Engineer: The target is a DUF2795 domain-containing protein from Actinoplanes, possibly just one domain of it. Its sequence is: MNFGDMSFHGGIQNFGGQNTNTQNNYAAPGDQVRGLLTAIRDEHPDPSYADREIAAIRGEIADGTPEARGHVQSRLRQLAASAGSTRTVVEAAAAIGAIVAGHWPL

The binder is a nanobody, numbered sequentially along its chain, and it starts as: QVQLVETGGGLVQAGGSLRLSCAASGNTSNIILMGWYRQAPGKQRELVAAIVIRRLILYADSVQGRFTISRDNAKNAVYLQMNSLTPEDTAVYFCNAPARASSGGGGWYEYWGQGTQVTVSS

A model of the two together, with the target as the first chain:
Amino acid sequence: MNFGDMSFHGGIQNFGGQNTNTQNNYAAPGDQVRGLLTAIRDEHPDPSYADREIAAIRGEIADGTPEARGHVQSRLRQLAASAGSTRTVVEAAAAIGAIVAGHWPL
Amino acid sequence: QVQLVETGGGLVQAGGSLRLSCAASGNTSNIILMGWYRQAPGKQRELVAAIVIRRLILYADSVQGRFTISRDNAKNAVYLQMNSLTPEDTAVYFCNAPARASSGGGGWYEYWGQGTQVTVSS
């Protein structure tokens, strides 16, 4: 529960280092984005739409240009806007937005 | 509506330390995350550090190991401890907080402080 997603399950080894200290999560930015996109896919009220937008986001991430970063951020806004009251989608989209603002290309 | 106020900027010599503070007020229950961005002259604004609720802390690669972000939930404040400063850290530092839109739709607004200047002399 502390650190949220620091524990690894399903065959992924726990990464040692800083444990319950203030907030020391060093998962690679790409891995963090993948987990957040999965959360969007799982929770979005329009699954077909979410799948298409997430596929497009993954393509823009692979492209890695400054224009592609802008497209990712625009698509995240659209995913969040279409999410109704689903807080998980809005929070995950905003988190991905912050990650790509600081780590581009991924 | 959310308001963010930064403090703690200033002039420091290379190798020195500063601690920035950002206090949030207003409708803070809608805040999704809080973070720090910086903008040097002629550069785009870039993420420095952020605390993502219930998930993780993010740092830019250039500051990892030197900067530490922390949060005081009782004060609705975040702090940025900056150690081992170099002239490349010179920038205006902005507090940022995306918050859910008040209409209850699926969007968010980004709130920004006015910025605090950090200048690192060599």

Where does it sit?

Analyst: Mainly on a helical, alanine-rich surface running from about Arg77 to His103 of the target. All structures and outcomes here are computed, not measured.

Engineer: The first trial is Leu56→Ile in CDR2, where the leucine rests against target Gln32. Is this predicted to bind worse than the starting design?

Analyst: No, about the same. The pose shifts and Ile56 meets target Leu36 instead, apparently an even trade. The starting design remains the current lead.

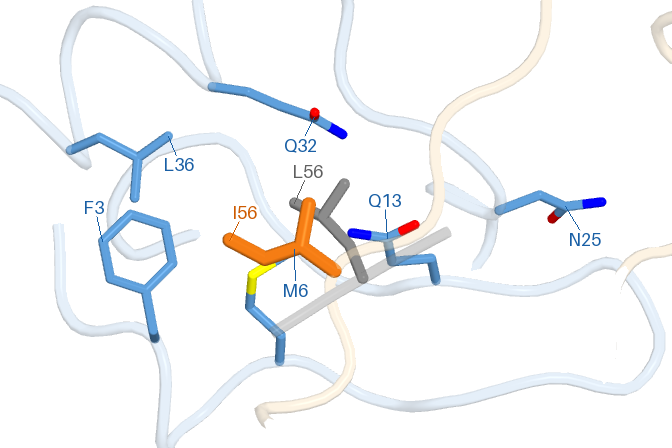
Leu56→Ile near target Gln32 and Leu36, with the old side chain gray, the new one orange and target residues blue. Here and below, any dashes link polar atoms that lie close in one sampled model; the text goes by what most predictions agree on, which may be fewer bonds.

Engineer: Next is Leu33→Arg/Gly107→Lys. Leu33 in CDR1 grazes target Ala94, Ala95 and Ala98, while Gly107 in CDR3 grazes target Ala80, Ala81 and Val90. Does this reduce the predicted hold?

Analyst: Yes, the hold is reduced, and no reliable pose emerges. Long, charged side chains probably suit these nonpolar patches poorly, though either change could be responsible.

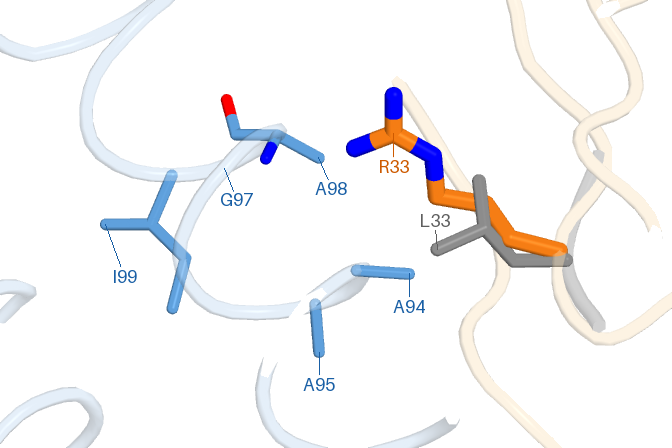
Leu33→Arg laid onto the earlier pose, near target Ala94, Ala95 and Ala98.

Engineer: In Arg55→His/Glu110→Asn, Arg55 of CDR2 has no consistent target contact, and Glu110 of CDR3 forms a salt bridge with target Arg77. Is predicted binding preserved?

Analyst: No, it's reduced, and the binder's placement is uncertain. Neutral asparagine cannot make that salt bridge, a plausible cost, but His55 may contribute too.

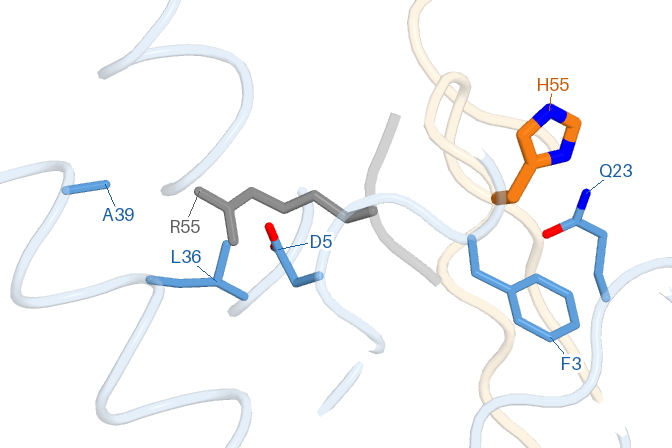
Arg55→His laid onto the earlier pose, near target Phe3, Asp5 and Leu36.

Engineer: Take Leu56→Ile/Leu58→Val, where the CDR2 leucines lie against target Gln32 and Ile99 respectively. Does it compromise modelled recognition?

Analyst: No, recognition improves, and this becomes the current lead. Ile56 contacts target Ile12 and Leu36, and Val58 keeps Ile99. In the framework, Leu47 gains target Ala101 and Asp61 hydrogen-bonds to target His103. Ile56 alone made little difference, so Val58 seems to matter, alone or in partnership, perhaps by letting the framework settle closer.

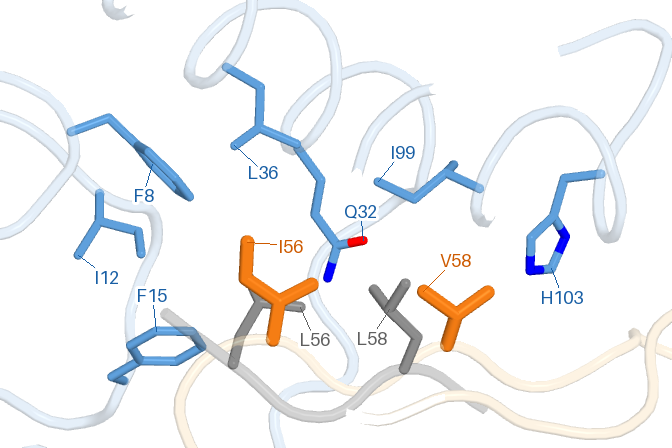
Leu56→Ile/Leu58→Val near target Ile12, Leu36, Ile99 and His103.

Engineer: Arg100 in CDR3 lies against target Arg87, a like charge, and forms a salt bridge with target Glu91. Is Arg100→Pro predicted to bind worse than the current lead?

Analyst: Yes, far worse, with no dependable pose. Proline removes the repulsion, but it also gives up the salt bridge and constrains the backbone, which probably costs much more.

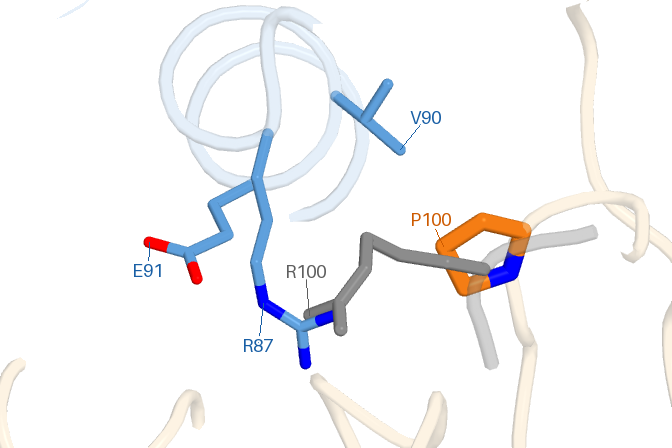
Arg100→Pro near target Arg87, Val90 and Glu91.

Engineer: Tyr59 in CDR2 makes a backbone hydrogen bond to target His103. Does Tyr59→Val weaken the predicted hold?

Analyst: No, the hold becomes firmer, and Val59 joins the current lead. The pose shifts and valine only brushes His103, so the contacts don't explain the gain.

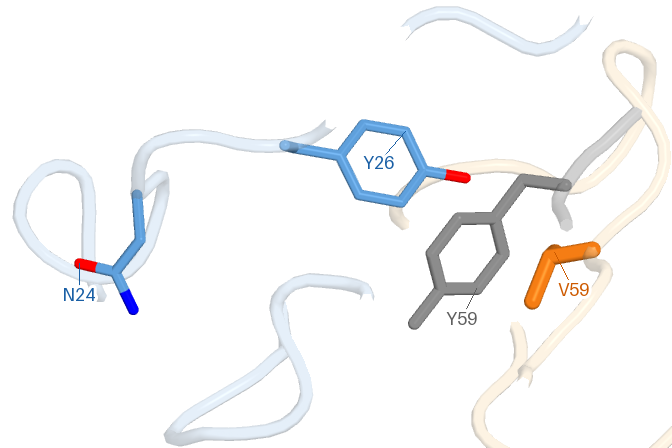
Tyr59→Val near target Asn24 and Tyr26.

Engineer: Now Gly106→Val/Gly107→Ser. These CDR3 glycines make backbone-to-backbone hydrogen bonds with target Gly84 and Ala80 respectively. Is modelled binding preserved?

Analyst: No, it's greatly reduced, and the model finds no convincing pose. Glycine permits close approach and unusual backbone angles, so a side chain at either position may disrupt the pairing.

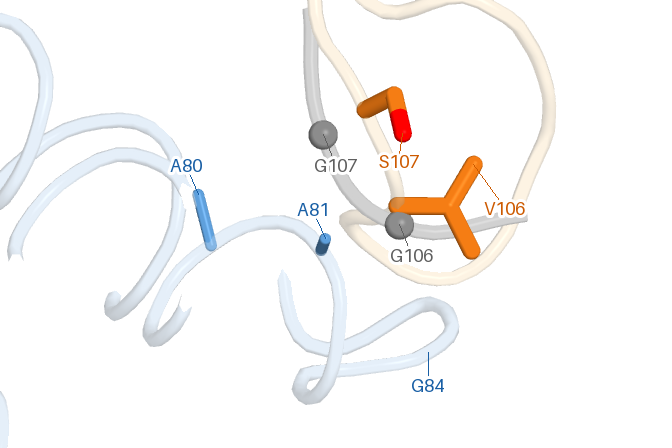
Gly106→Val/Gly107→Ser laid onto the earlier pose, near target Ala80, Ala81 and Gly84.

Engineer: For Ile56→Tyr/Val59→Leu, the isoleucine sits against target Leu36 and the valine skims target His103. Is predicted recognition compromised?

Analyst: Yes, it is. In a shifted pose, Tyr56 reaches target Phe8 and Leu59 restores the backbone hydrogen bond to His103. Both contacts look reasonable, so they leave the loss unexplained.

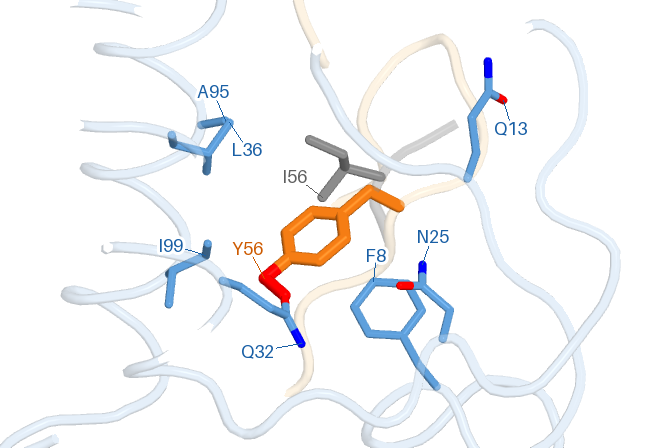
Ile56→Tyr near target Phe8, Leu36 and Ile99.

Engineer: Consider Ile53→Ser/Ile56→Leu in CDR2. Ile53 has no stable partner, and Ile56 touches target Leu36. Is this expected to bind worse than the current lead?

Analyst: No, it binds better in the prediction, and both changes carry forward. The binder repositions, with Ser53 just reaching target Gly4 and Leu56 against target Phe8. Framework Arg71 gains target Phe3, and CDR3's Trp108 gains target Val90. Trimming an unused hydrophobic side chain may ease the fit, but neither change is isolated.

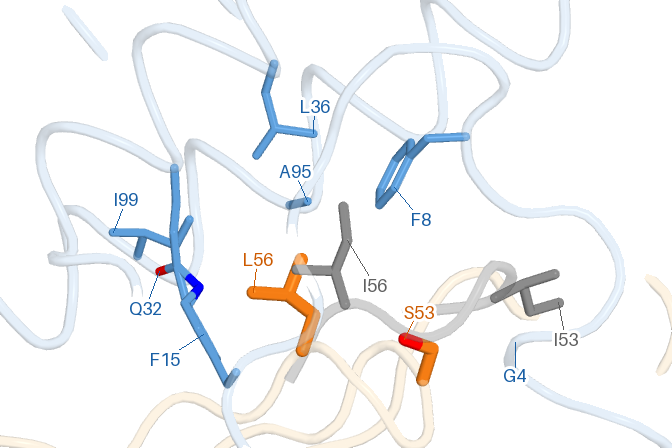
Ile53→Ser/Ile56→Leu near target Gly4, Phe8 and Leu36.

Engineer: What about Thr28→Ser/Leu56→Val? Thr28 in CDR1 lightly touches target Met1, and Leu56 leans on target Phe8. Does the modelled hold loosen?

Analyst: Yes, it loosens. The pose moves, Ser28 has no lasting contact, Val56 only grazes target Tyr26, and Arg71 leaves target Phe3. Valine may be too short to replace leucine's packing, though Ser28 could share the blame.

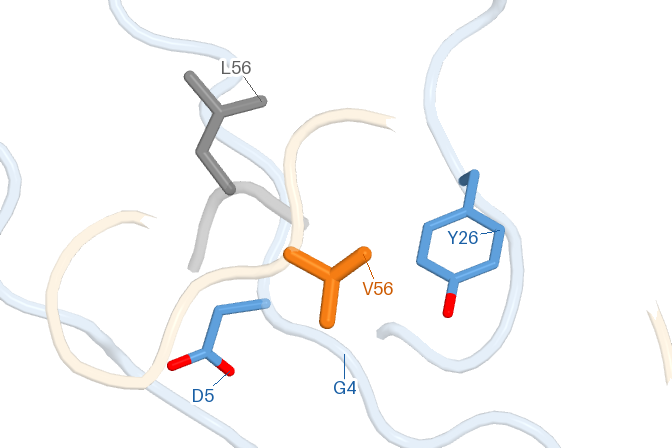
Leu56→Val near target Gly4, Asp5 and Tyr26, with the old binder laid onto the new pose.

Engineer: In Ser53→Tyr/Val59→Ser, the serine is marginally in contact with target Gly4, and the valine with target Gly102 and His103. Does predicted binding survive intact?

Analyst: No, it falls sharply. Tyr53 packs against target Glu91 and hydrogen-bonds to it, Ser59 bonds to target His103 through the backbone, and Leu47 gains target Gly102. But in the shifted pose, Val58, Arg71 and Trp108 lose target Ala98, Phe3 and Val90 respectively. The new bonds seem to come at the expense of more valuable packing.

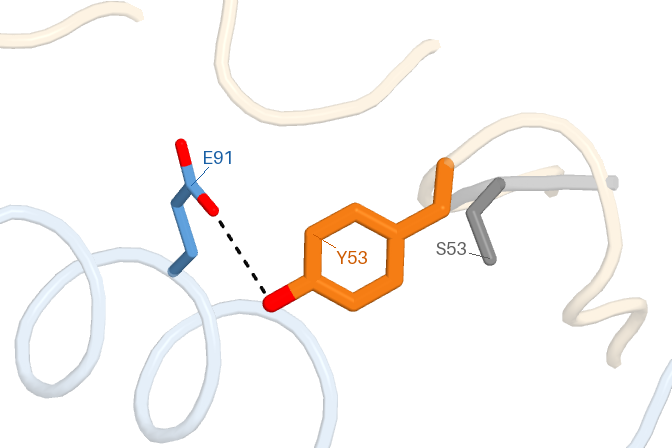
Ser53→Tyr near target Glu91, with the old binder laid onto the new pose.

Engineer: Next comes Ile31→Leu/Leu56→Asp. Ile31 in CDR1 nestles against target Met1 and Phe3, and Leu56 against target Phe8. Does recognition suffer in the model?

Analyst: Yes, severely, and no pose can be trusted. Putting a carboxylate into a hydrophobic contact is the likelier cause, although the milder change at 31 isn't tested separately.

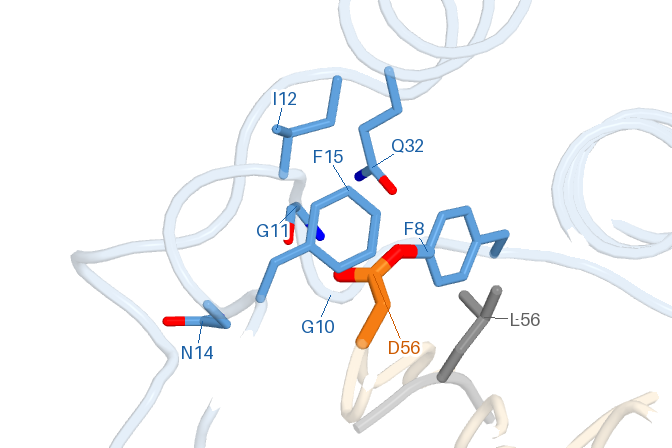
Leu56→Asp near target Phe8, Ile12 and Phe15.

Engineer: Val59 only skims target Gly102 and His103. Is Val59→Tyr predicted to bind worse than the current lead?

Analyst: Yes, it binds worse. The backbone hydrogen bond to His103 returns, but the pose shifts and Arg71 loses target Phe3. That bond evidently doesn't guarantee a better fit.

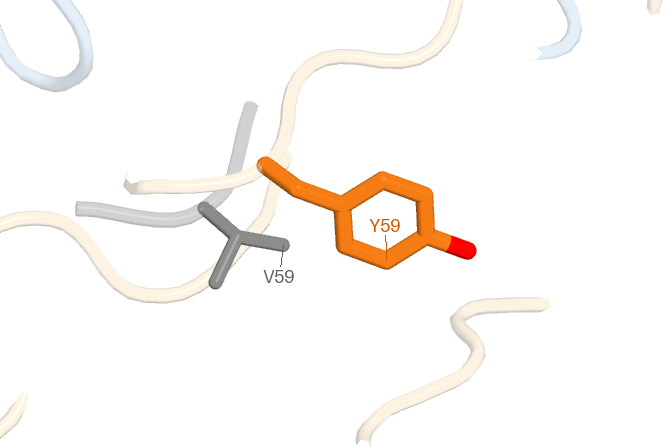
Val59→Tyr, with no target residue close enough to be drawn.

Engineer: Glu110 has its salt bridge with target Arg77. Does Glu110→Asp reduce the predicted hold?

Analyst: No, the hold strengthens, making this the current lead. Asp110 keeps the bridge with a shorter side chain. The pose adjusts, and Ile57 of CDR2 gains target Tyr26 while Arg71 gives up target Phe3, so that contact looks dispensable. The shorter link may seat the binder better.

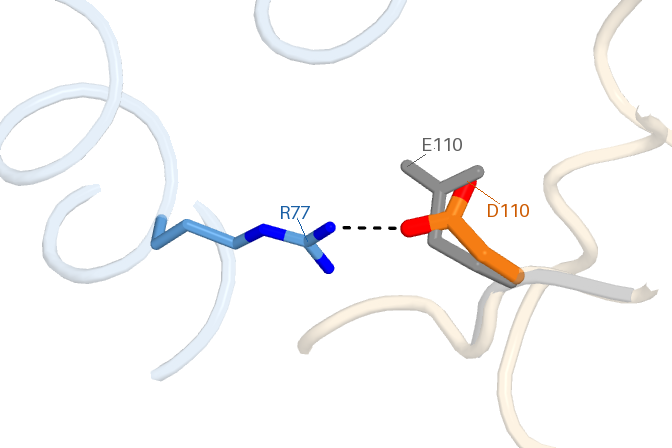
Glu110→Asp beside target Arg77, with the old binder laid onto the new pose.

Engineer: Leu56 now rests on target Ile99, and Val59 brushes target His103. Is predicted binding preserved with Leu56→Ile/Val59→Tyr?

Analyst: No, it's much reduced. The binder shifts, Ile56 moves to target Phe3, Tyr59 makes its backbone bond to His103, and Ile32 of CDR1 gains target Val90. Meanwhile Ile57 loses target Tyr26, Val58 loses target Ala98, and Gly106 loses its bond to target Gly84. Disturbing both CDR2 and CDR3 probably explains the size of the drop.

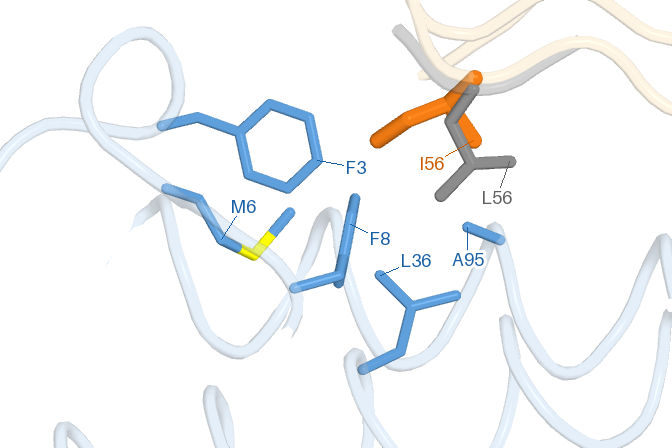
Leu56→Ile near target Phe3, Met6 and Phe8, with the old binder laid onto the new pose.

Engineer: And Val59→Tyr alone, replacing that light touch on target His103 in the current lead? Does it compromise modelled recognition?

Analyst: Yes, though less than the pair does, suggesting that Ile56 adds a cost in this setting. Again the pose shifts and the His103 backbone bond appears. Tyrosine, leucine and serine at 59 all make that bond, so valine's branched shape may favor a different, better seating.

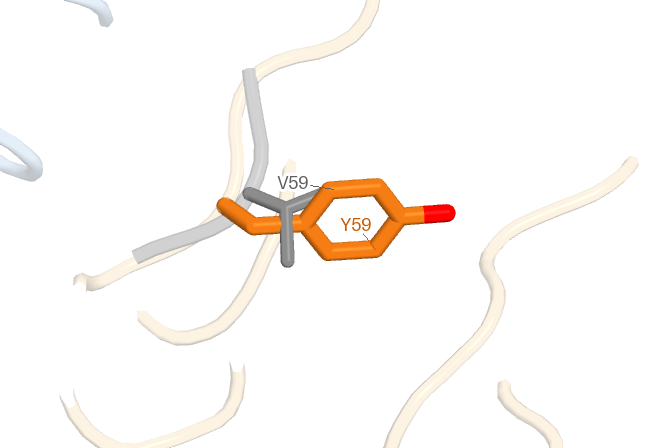
Val59→Tyr, with no target residue near enough to appear.

Engineer: Leu33 sits against target Ala94. Is Leu33→Gln expected to bind worse than the current lead?

Analyst: No, about the same, so leucine stays. Gln33 keeps the packing and adds a hydrogen bond to Ala94's backbone. However, the pose shifts, Ile32 loses Ala94 and Ile57 loses target Tyr26, so gains and losses appear to cancel.

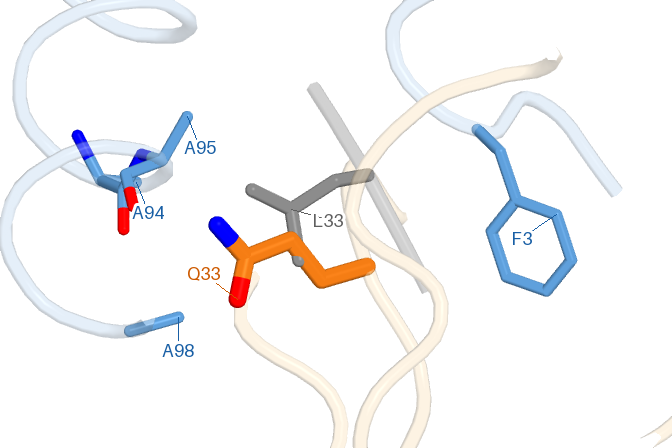
Leu33→Gln near target Ala94, Ala95 and Ala98.

Engineer: Which design comes out best overall?

Analyst: The one carrying Ile53→Ser/Leu58→Val/Tyr59→Val/Glu110→Asp, with position 56 back at leucine. It is predicted to bind far better than the start, with a confidently modelled interface. Its sequence is: QVQLVETGGGLVQAGGSLRLSCAASGNTSNIILMGWYRQAPGKQRELVAAIVSRRLIVVADSVQGRFTISRDNAKNAVYLQMNSLTPEDTAVYFCNAPARASSGGGGWYDYWGQGTQVTVSS

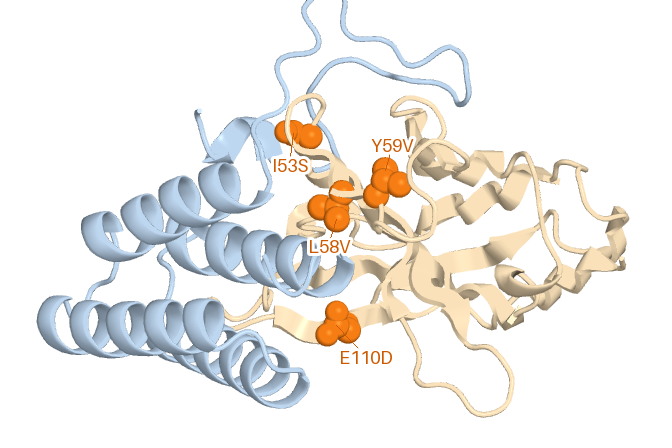
The final complex, with the target pale blue, the binder pale orange and side chains that differ from the start as orange spheres.

Engineer: So what does this target want from a binder?

Analyst: The predictions favor hydrophobic cover for its alanine-rich helices. The binder's Trp108 spans target Leu76, Arg77, Ala80, Val90, Ala93 and Ala94, while Ile32, Leu47, Val52 and Ile57 add packing and Asp61 bonds to target His103, though none of these is varied. Leu56 and Val58 cover target Ile99, and position 33 accepts leucine or glutamine against target Ala94.

They also favor complementary charges: arginine at 100 for target Glu91, and an acid at 110, preferably aspartate, for target Arg77. Glycines at 106 and 107 let the backbones pair. Valine does best among the residues tried at 59, and a small serine at 53 belongs to the best combination.

Avoid proline at 100 and, on the evidence of paired changes, side chains on those glycines, charges at 33 or 56, bulk at 53 and a neutral residue at 110. An extra hydrogen bond brings no predicted gain here when the surrounding packing is lost.